Mutating a nanobody against an FAD:protein FMN transferase

The target is an FAD:protein FMN transferase from Myxococcota, possibly just one domain of it. The site is a set of beta strands and nearby loops, offering aromatic rings, charged side chains and exposed backbone.

Target sequence: MAAAAPLPPRIRRTLELVYGVPGVTAARVWQWHNCVAVGVRPSSACAPAELLGRVEAAVSGLREADETWDFGLLDA

The binder is a nanobody (VHH) that starts as: QLQLVESGGGLVQAGGSMRLSCAASGSVSGYVMGWHRQAPGKQRELVAAINFRSTSYDDSVKGRFTISRDNTKNTVYLQMNSLKVEDTAVYYCARGDYVGTPADYWGQGTQVTVSS

Co-folded model of the target and the binder:
């Protein structure tokens, strides 16, 4: 089977930071133009709104001035 | 497997408006959804995308097209205003992969023809 194409370095770095947040069990990042969308699945022990806040903080250093970053929950 | 069915295409005069619908057989709320188009002789291009709360558009349609989503109906919409002949294309609804822009499910497409 074919391996997935290598992730762009910025997407890979974003995922690294997101997975470093306790309570994230899955994460996906999508980017088109100036928009970055980050979806996470919380562990059953985490309050989702609090987790999203921690995720946003964890990646805040990657944000460029003209970008829109959008955070939400992945479907189960 | 997810099925996406587009509707609402047809013939419209330049300057007119049209709304496309994309009915999904499953949830669209936890995914990036997009509208792509393919004009004769051209490659398929993403023109509008909707994420969790935000939307994004290709420069060629910005200010004229609006993507929206009704999660209770599992439906994605594309409102197209101020249509131009150059907007003539087959329009496809797609669910995007969260990494990059590749899509993993596509609709059959609906033709939009803009006459001058």
């Amino acid at each position: 089977m074919a391996a997935a194409a290598p992730l762009p370095p910025r997407i890979r770095r974003t995922l690294e930071l997101v997975y470093g947040v306790p309570g994230v069990t899955a994460a996906r990042v999508w980017q088109w133009h100036n928009c970055v969308a980050v979806g996470v699945r919380p562990s059953s022990a985490c309050a989702p709104a609090e987790l999203l806040g921690r995720v946003e903080a964890a990646v805040s250093g990657l944000r460029e001035a003209d970008e829109t970053w959008d955070f939400g929950l992945l479907d189960a | 497997q997810l099925q996406l069915v587009e509707s609402g295409g047809g013939l419209v005069q330049a300057g007119g408006s049209m709304r496309l619908s994309c009915a999904a057989s499953g949830s669209v709320s936890g995914y990036v959804m997009g509208w792509h188009r393919q004009a004769p002789g051209k490659q398929r291009e993403l023109v509008a995308a909707i994420n969790f709360r935000s939307t994004s558009y290709d420069d060629s349609v910005k200010g004229r097209f609006t993507i929206s989503r009704d999660n209770t109906k599992n439906t994605v919409y594309l409102q197209m205003n101020s249509l131009k002949v150059e907007d003539t294309a087959v329009y496809y609804c797609a669910r995007g992969d969260y990494v990059g822009t590749p899509a993993d499910y596509w609709g059959q497409g609906t033709q939009v023809t803009v006459s001058s």

Numbering runs sequentially along each chain, not by an antibody scheme. All structures and binding outcomes here come from computation, and none has been measured. Each candidate is made from, and compared with, the parent sequence, meaning the best design so far. Mutations are always in the binder.

The first candidate carries Tyr98Trp in CDR3, where tyrosine rests against target Arg28 and shares a backbone hydrogen bond with Trp30. It is predicted to bind about as well as the parent and is not kept. The tryptophan meets target Leu7 instead, apparently trading one foothold for another.

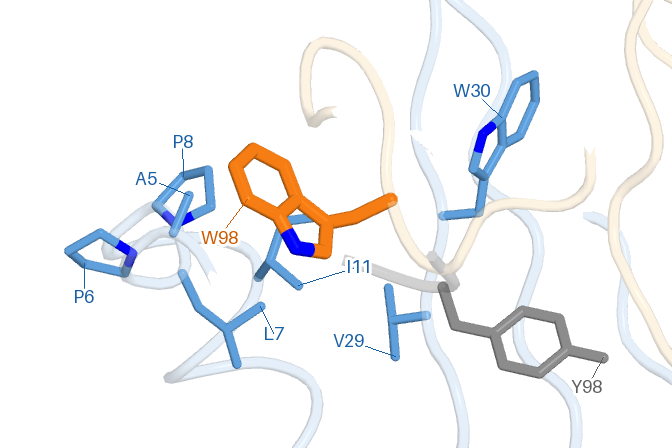
Tyr98Trp near target Leu7 and Trp30, with the old binder laid onto the new pose (old side chain gray, new orange, target blue). Throughout, dashed lines are the polar contacts of just the one model drawn; the text follows the consensus of the predictions, so the two can differ.

Next, Tyr98Trp comes with Arg53Lys and Asp97Val. Arg53, in CDR2, has a backbone hydrogen bond to target Asp70, while Asp97 grazes target Trp30. The score is essentially level, so the parent stays. Val97 packs and hydrogen-bonds with target Trp30, and Trp98 meets target Arg28 and Val29, but losing binder Ser29's bond to target Asp75 may offset this.

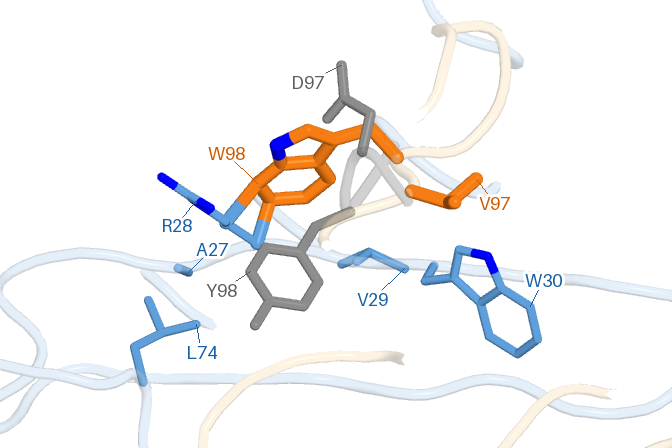
Tyr98Trp and Asp97Val beside target Arg28, Val29 and Trp30.

Consider Asn51Leu, Ser56Ala, Gly96Ser and Val99Phe. In CDR2, Asn51 touches target Ala37 and Asp70, and Ser56 target Trp32. In CDR3, Gly96 has no steady partner and Val99 brushes target Ile11 and Val29. This candidate is expected to be a weaker binder and is dropped. It cannot be placed reliably on the target, so contacts offer no explanation.

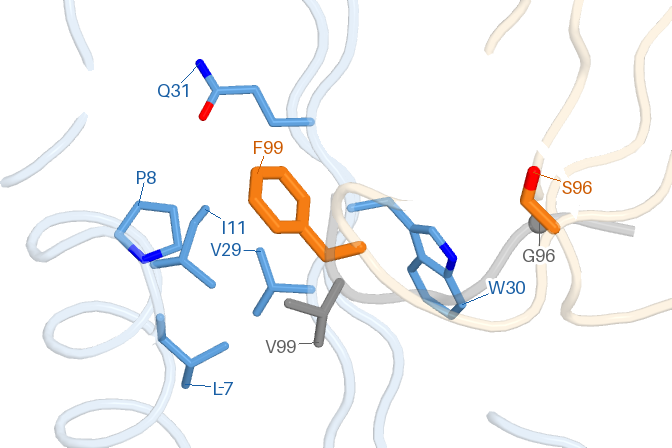
Val99Phe and Gly96Ser near target Ile11, Val29 and Trp30.

Another candidate combines Ser27Ile, Gly30Lys, Asp58Trp and Asp97Arg. In CDR1, Ser27 and the Gly30 backbone hydrogen-bond to target Asp75; Asp58 lies against target Trp32, and Asp97 skims target Trp30. It is predicted to bind worse and is discarded. Its pose is uncertain, so disruption around Asp75 is only a guess.

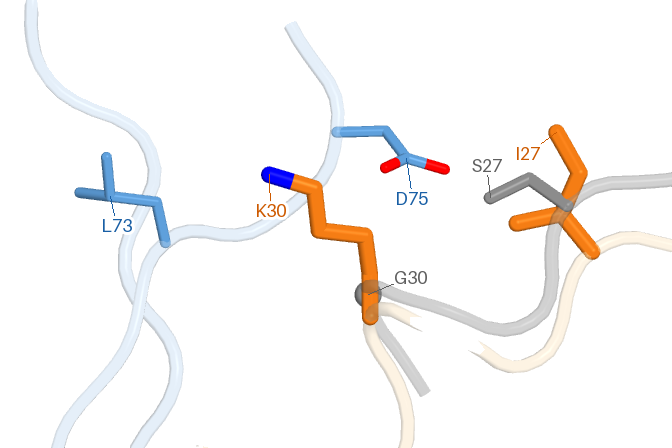
Gly30Lys and Ser27Ile near target Leu73 and Asp75.

Now take Ser27Ala, Tyr31Arg, Arg53Lys and Ser54Asn. Ser27 bonds to target Asp75, which Tyr31 just reaches, while Arg53 and Ser54 bond to target Asp70. Predicted binding hardly changes, and the parent stands. Positions 27 and 29 lose their bonds to Asp75, and Arg31 approaches the like-charged target Arg41. New packing, of Lys53 on target Asp70 and Asn54 on target Thr68, may compensate.

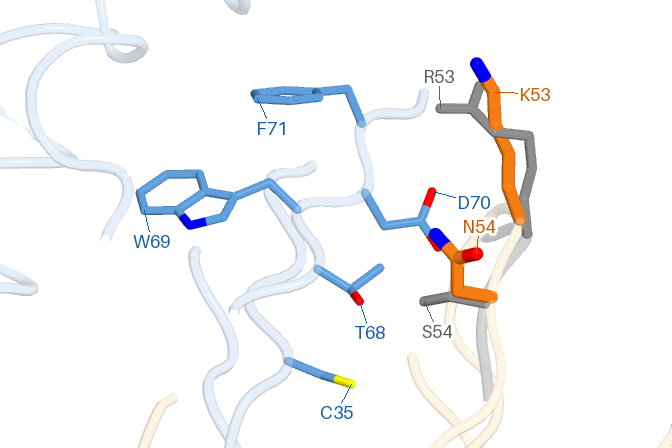
Ser54Asn and Arg53Lys beside target Thr68 and Asp70.

The following candidate carries Tyr31Glu, Asn51Phe, Arg53Lys and Tyr98Trp. On the target, the old residues respectively graze Asp75, touch Ala37 and Asp70, bond to Asp70, and engage Arg28 and Trp30. It is predicted to bind better and becomes the parent sequence. Phe51 lies against target Trp30, Cys35 and Ala37, and Trp98 spans target Arg28, Val29, Trp30 and Leu74. Lys53 adds a salt bridge to target Asp70 and a bond to the Phe71 backbone; Glu31 has no steady contact. Burying nonpolar surface under the rings plausibly helps, although no mutation is isolated.

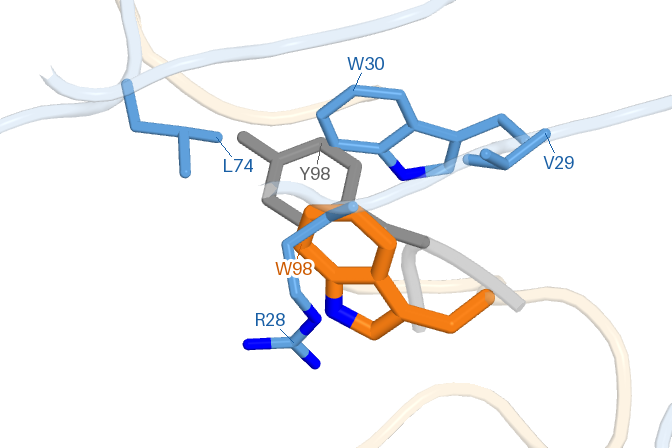
Tyr98Trp among target Arg28, Val29, Trp30 and Leu74.

Lys53Arg alone replaces the lysine that engages target Asp70 and Phe71. The two sequences are comparable by the score, so lysine stays. Arginine keeps only the backbone bond to Asp70, which suggests that the salt bridge contributes little, as is common for exposed ion pairs.

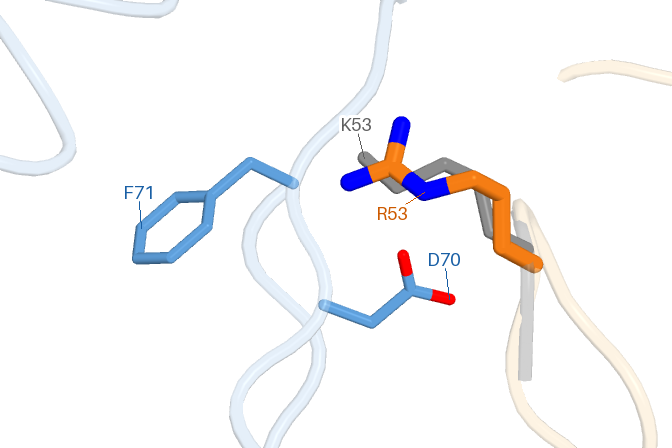
Lys53Arg beside target Asp70 and Phe71.

Ser27Gly, Val32Tyr, Ser56Val and Val99Asp come together. Ser27 now only brushes target Asp75, Val32 touches target Trp30, and Ser56 target Trp32 and Cys35. Val99 nestles against target Ile11, Val29 and Trp30, pairing backbones with Val29. The candidate is inferior by the score and is set aside. Asp99 makes only glancing contact, and binder Ala49 leaves target Trp32. A charge probably suits this nonpolar patch poorly, though the other mutations may contribute.

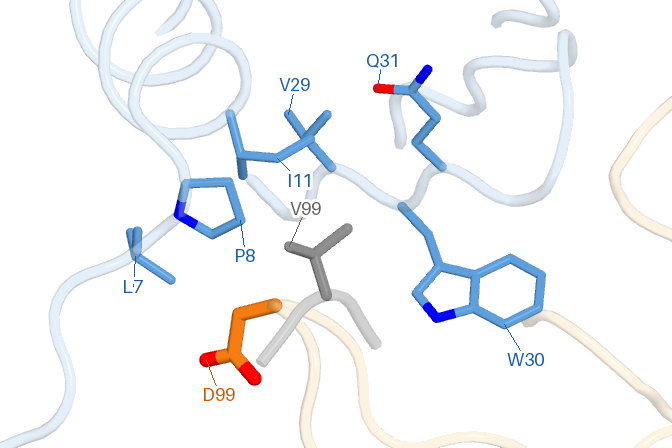
Val99Asp near target Leu7, Ile11, Val29 and Trp30.

With Ser56Gly, Trp98Phe and Gly100Asp, the residues replaced are the serine on target Trp32 and Cys35, the tryptophan reaching from target Arg28 to Leu74, and a glycine without steady contact. A weaker binder is expected, so the parent remains. Asp100 touches target Leu7 and forms a salt bridge with Arg28, but Phe98 keeps only Arg28, Gly56 scarcely makes contact, and binder Phe51 and Phe52 loosen. The lost packing seems to outweigh the new ion pair.

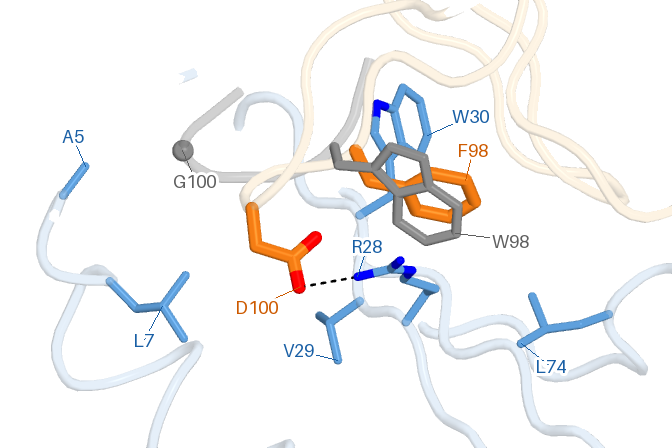
Trp98Phe and Gly100Asp near target Leu7, Arg28 and Leu74.

Next come Phe51Asn, Phe52Glu and Asp58Leu. Phe51 covers target Trp30, Cys35 and Ala37; Phe52 lies across target Val38, Gly39 and Asp70 through Leu73; Asp58 touches target Trp32. This candidate is predicted to bind far worse and is rejected. No dependable pose emerges, but target Gly39 and Gly72 leave a flat surface that likely suits a ring, and glutamate would bring negative charge near target Asp70.

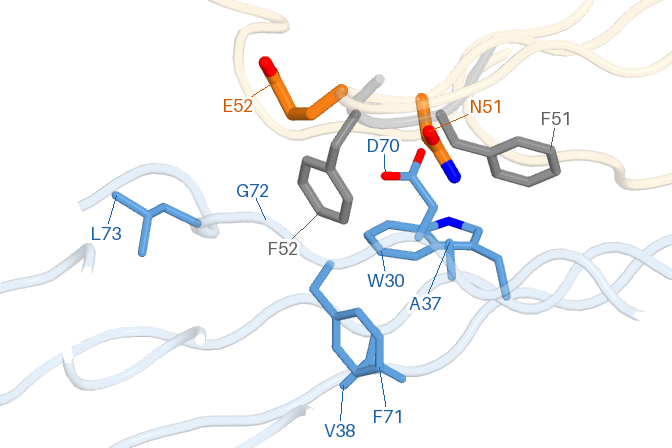
Phe52Glu and Phe51Asn laid onto the earlier pose, near target Trp30, Ala37 and Asp70.

Gly30Asn, Phe51Leu, Ser54Tyr and Trp98Glu alter all three CDRs. Gly30 bonds to target Asp75 and Ser54 to target Asp70, while both rings touch target Trp30. The result is expected to be a much weaker binder and is not carried forward. Its placement is unresolved; removing both rings is a plausible cause.

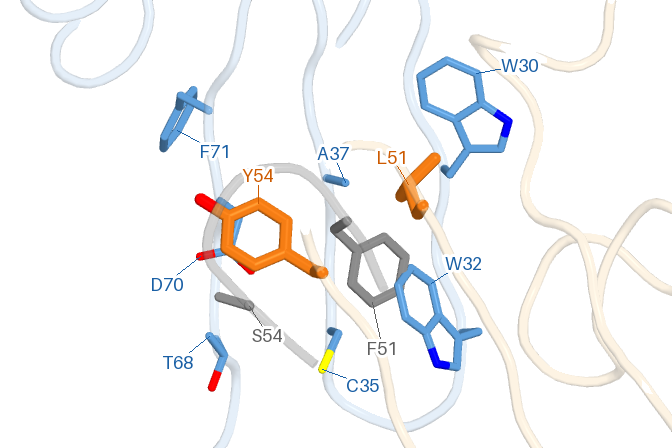
Phe51Leu and Ser54Tyr near target Trp30, Ala37 and Asp70.

Ser54Ala removes just the hydroxyl from a residue that bonds to target Asp70 through both side chain and backbone. It is predicted to bind worse, so serine stays. Alanine retains the packing and backbone bond, pointing to the hydroxyl's bond as useful. Asn54 earlier lost that bond without a net penalty, perhaps through its added packing or its companion mutations.

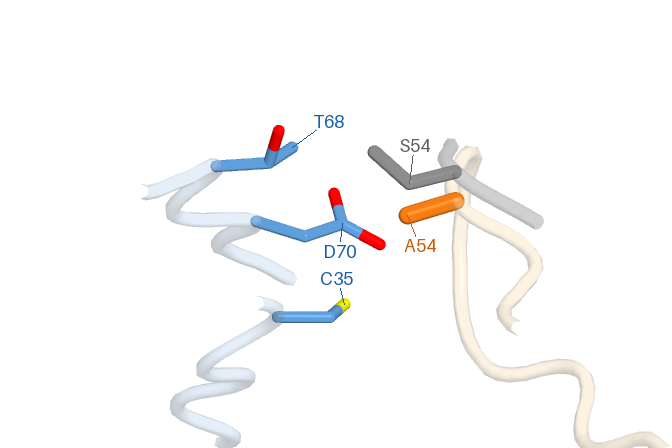
Ser54Ala beside target Cys35, Thr68 and Asp70.

Among Ser56Gly, Gly96Ser and Thr101Gly, only the first replaces a residue with steady contacts, to target Trp32 and Cys35. The candidate is superior by the score and becomes the parent sequence. Ser96 now touches target Trp30, binder Phe51 extends to target Val36 and Thr68, and binder Asp58 bonds to target His33. Meanwhile Gly56 withdraws, Phe52 loses target Leu73 and its bond to Asp70, and Val99 leaves target Ile11. The binder may settle differently, but credit cannot be assigned, and Ser56Gly also appeared in an inferior candidate.

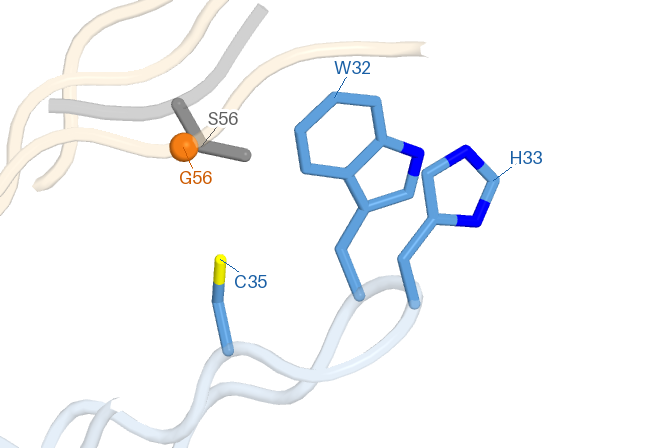
Ser56Gly beside target Trp32, His33 and Cys35.

Pro102Ala changes a CDR3 residue with no steady target contact. It is expected to give a stronger binder, and is adopted into the parent sequence. Alanine has no steady partner either, so contacts do not explain the gain. Releasing proline's backbone constraint might let the loop sit more comfortably.

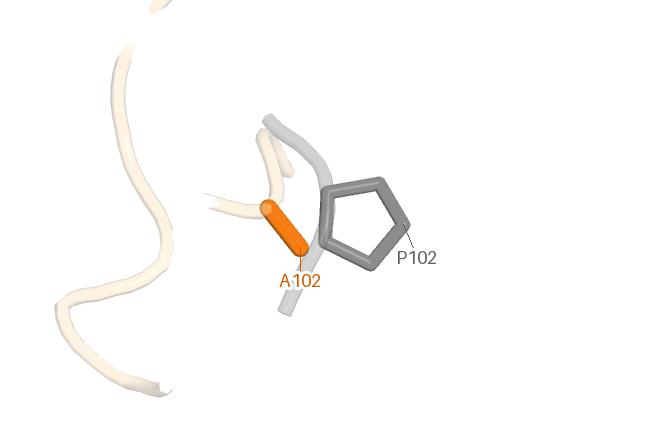
Pro102Ala, with no target residue close enough to draw.

Consider Phe51Trp, Phe52Tyr, Tyr57Asp and Val99Gly. The phenylalanines cover the strands around target Ala37 and Asp70, Tyr57 skims target Trp32 and His33, and Val99 now touches target Leu7. This candidate is far inferior by the score and is dropped. Trp51, Tyr52 and Gly99 all gain hydrogen bonds to target backbone, yet Tyr52 leaves target Ala37 and Val38, and the Leu7 contact disappears. Close nonpolar fit may matter more than added bonds.

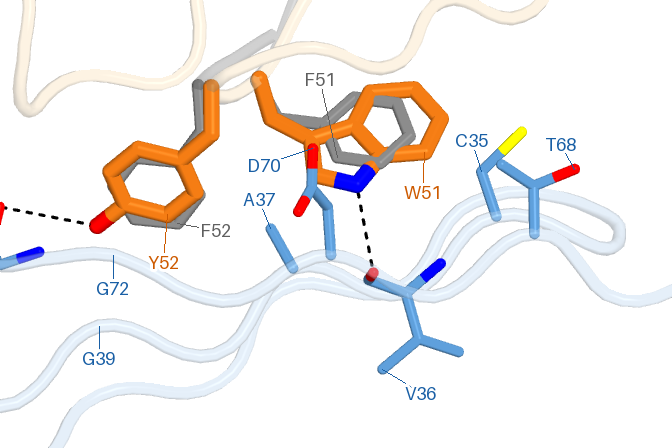
Phe51Trp and Phe52Tyr near target Val36, Ala37, Asp70 and Leu73.

Phe52Tyr also appears with Ser29Arg, Lys53Arg and Gly56Ala. Phe52 covers target Ala37 through Gly39 and Asp70 through Gly72, and Lys53 bonds to Asp70. Ser29 grazes target Asp75, as Gly56 does target Trp32 and Cys35. The candidate is predicted to bind much worse and is not kept. Arg53 gains a salt bridge to Asp70 and Ala56 packs more closely, but Tyr52 again leaves Ala37 and Val38. Binder Phe51 also loses target Thr68, and Asp58 its bond to target His33. The added hydroxyl may displace the ring, though Phe52Tyr is never tested alone.

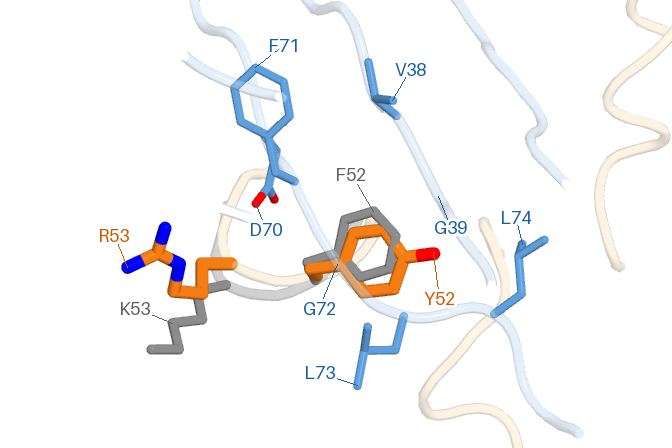
Phe52Tyr and Lys53Arg near target Val38, Gly39 and Asp70.

Trp98Phe by itself replaces the ring that now touches target Arg28, Val29, Trp30, Ala37, Gly39 and Leu74. A far weaker binder is expected, so tryptophan stays. Phe98 reaches only Arg28, and binder Phe51 loses target Thr68. The larger indole probably bridges strands that a single ring cannot. Since Tyr98Trp was neutral in the starting design, this advantage seems to depend on the surrounding interface.

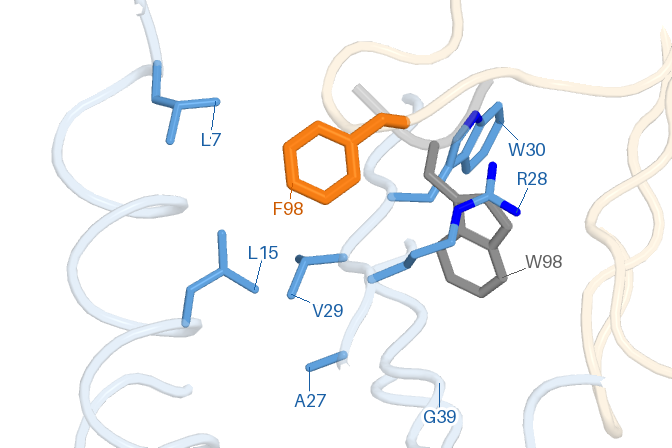
Trp98Phe near target Arg28, Val29, Trp30 and Gly39.

The best design is therefore the parent sequence carrying Tyr31Glu, Asn51Phe, Arg53Lys, Ser56Gly, Gly96Ser, Tyr98Trp, Thr101Gly and Pro102Ala. It is predicted to bind far better than the start, with a confidently modelled interface.

Final sequence: QLQLVESGGGLVQAGGSMRLSCAASGSVSGEVMGWHRQAPGKQRELVAAIFFKSTGYDDSVKGRFTISRDNTKNTVYLQMNSLKVEDTAVYYCARSDWVGGAADYWGQGTQVTVSS

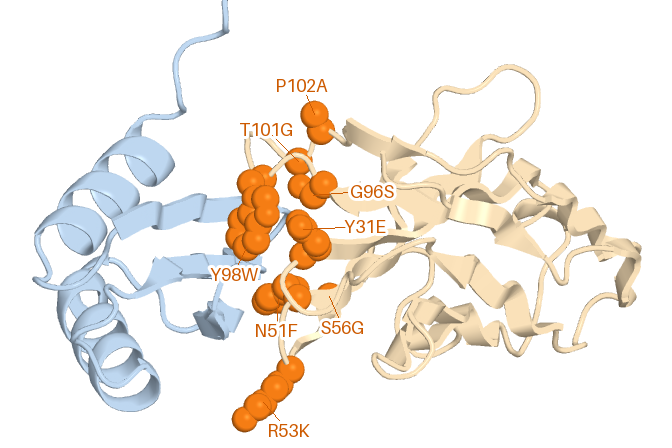
The final complex, with the target pale blue, the binder pale orange and the mutated side chains as orange spheres.

For this target, the predictions favor aromatic rings spread across the strands: phenylalanine at binder positions 51 and 52, and tryptophan at 98, which has the most direct support. Around them they favor a serine hydroxyl at 54 for target Asp70, and alanine over proline at 102. Less certainly, they favor keeping Gly30 by target Asp75, Asp58 by target Trp32 and His33, and nonpolar valine at 99. Position 53 accepts lysine or arginine. The predictions disfavor shrinking Trp98 and, judging from combined mutations, tyrosine at 52 or acidic residues at 52, 98 and 99. Where aromatic packing is lost, extra hydrogen bonds and salt bridges do not rescue predicted binding.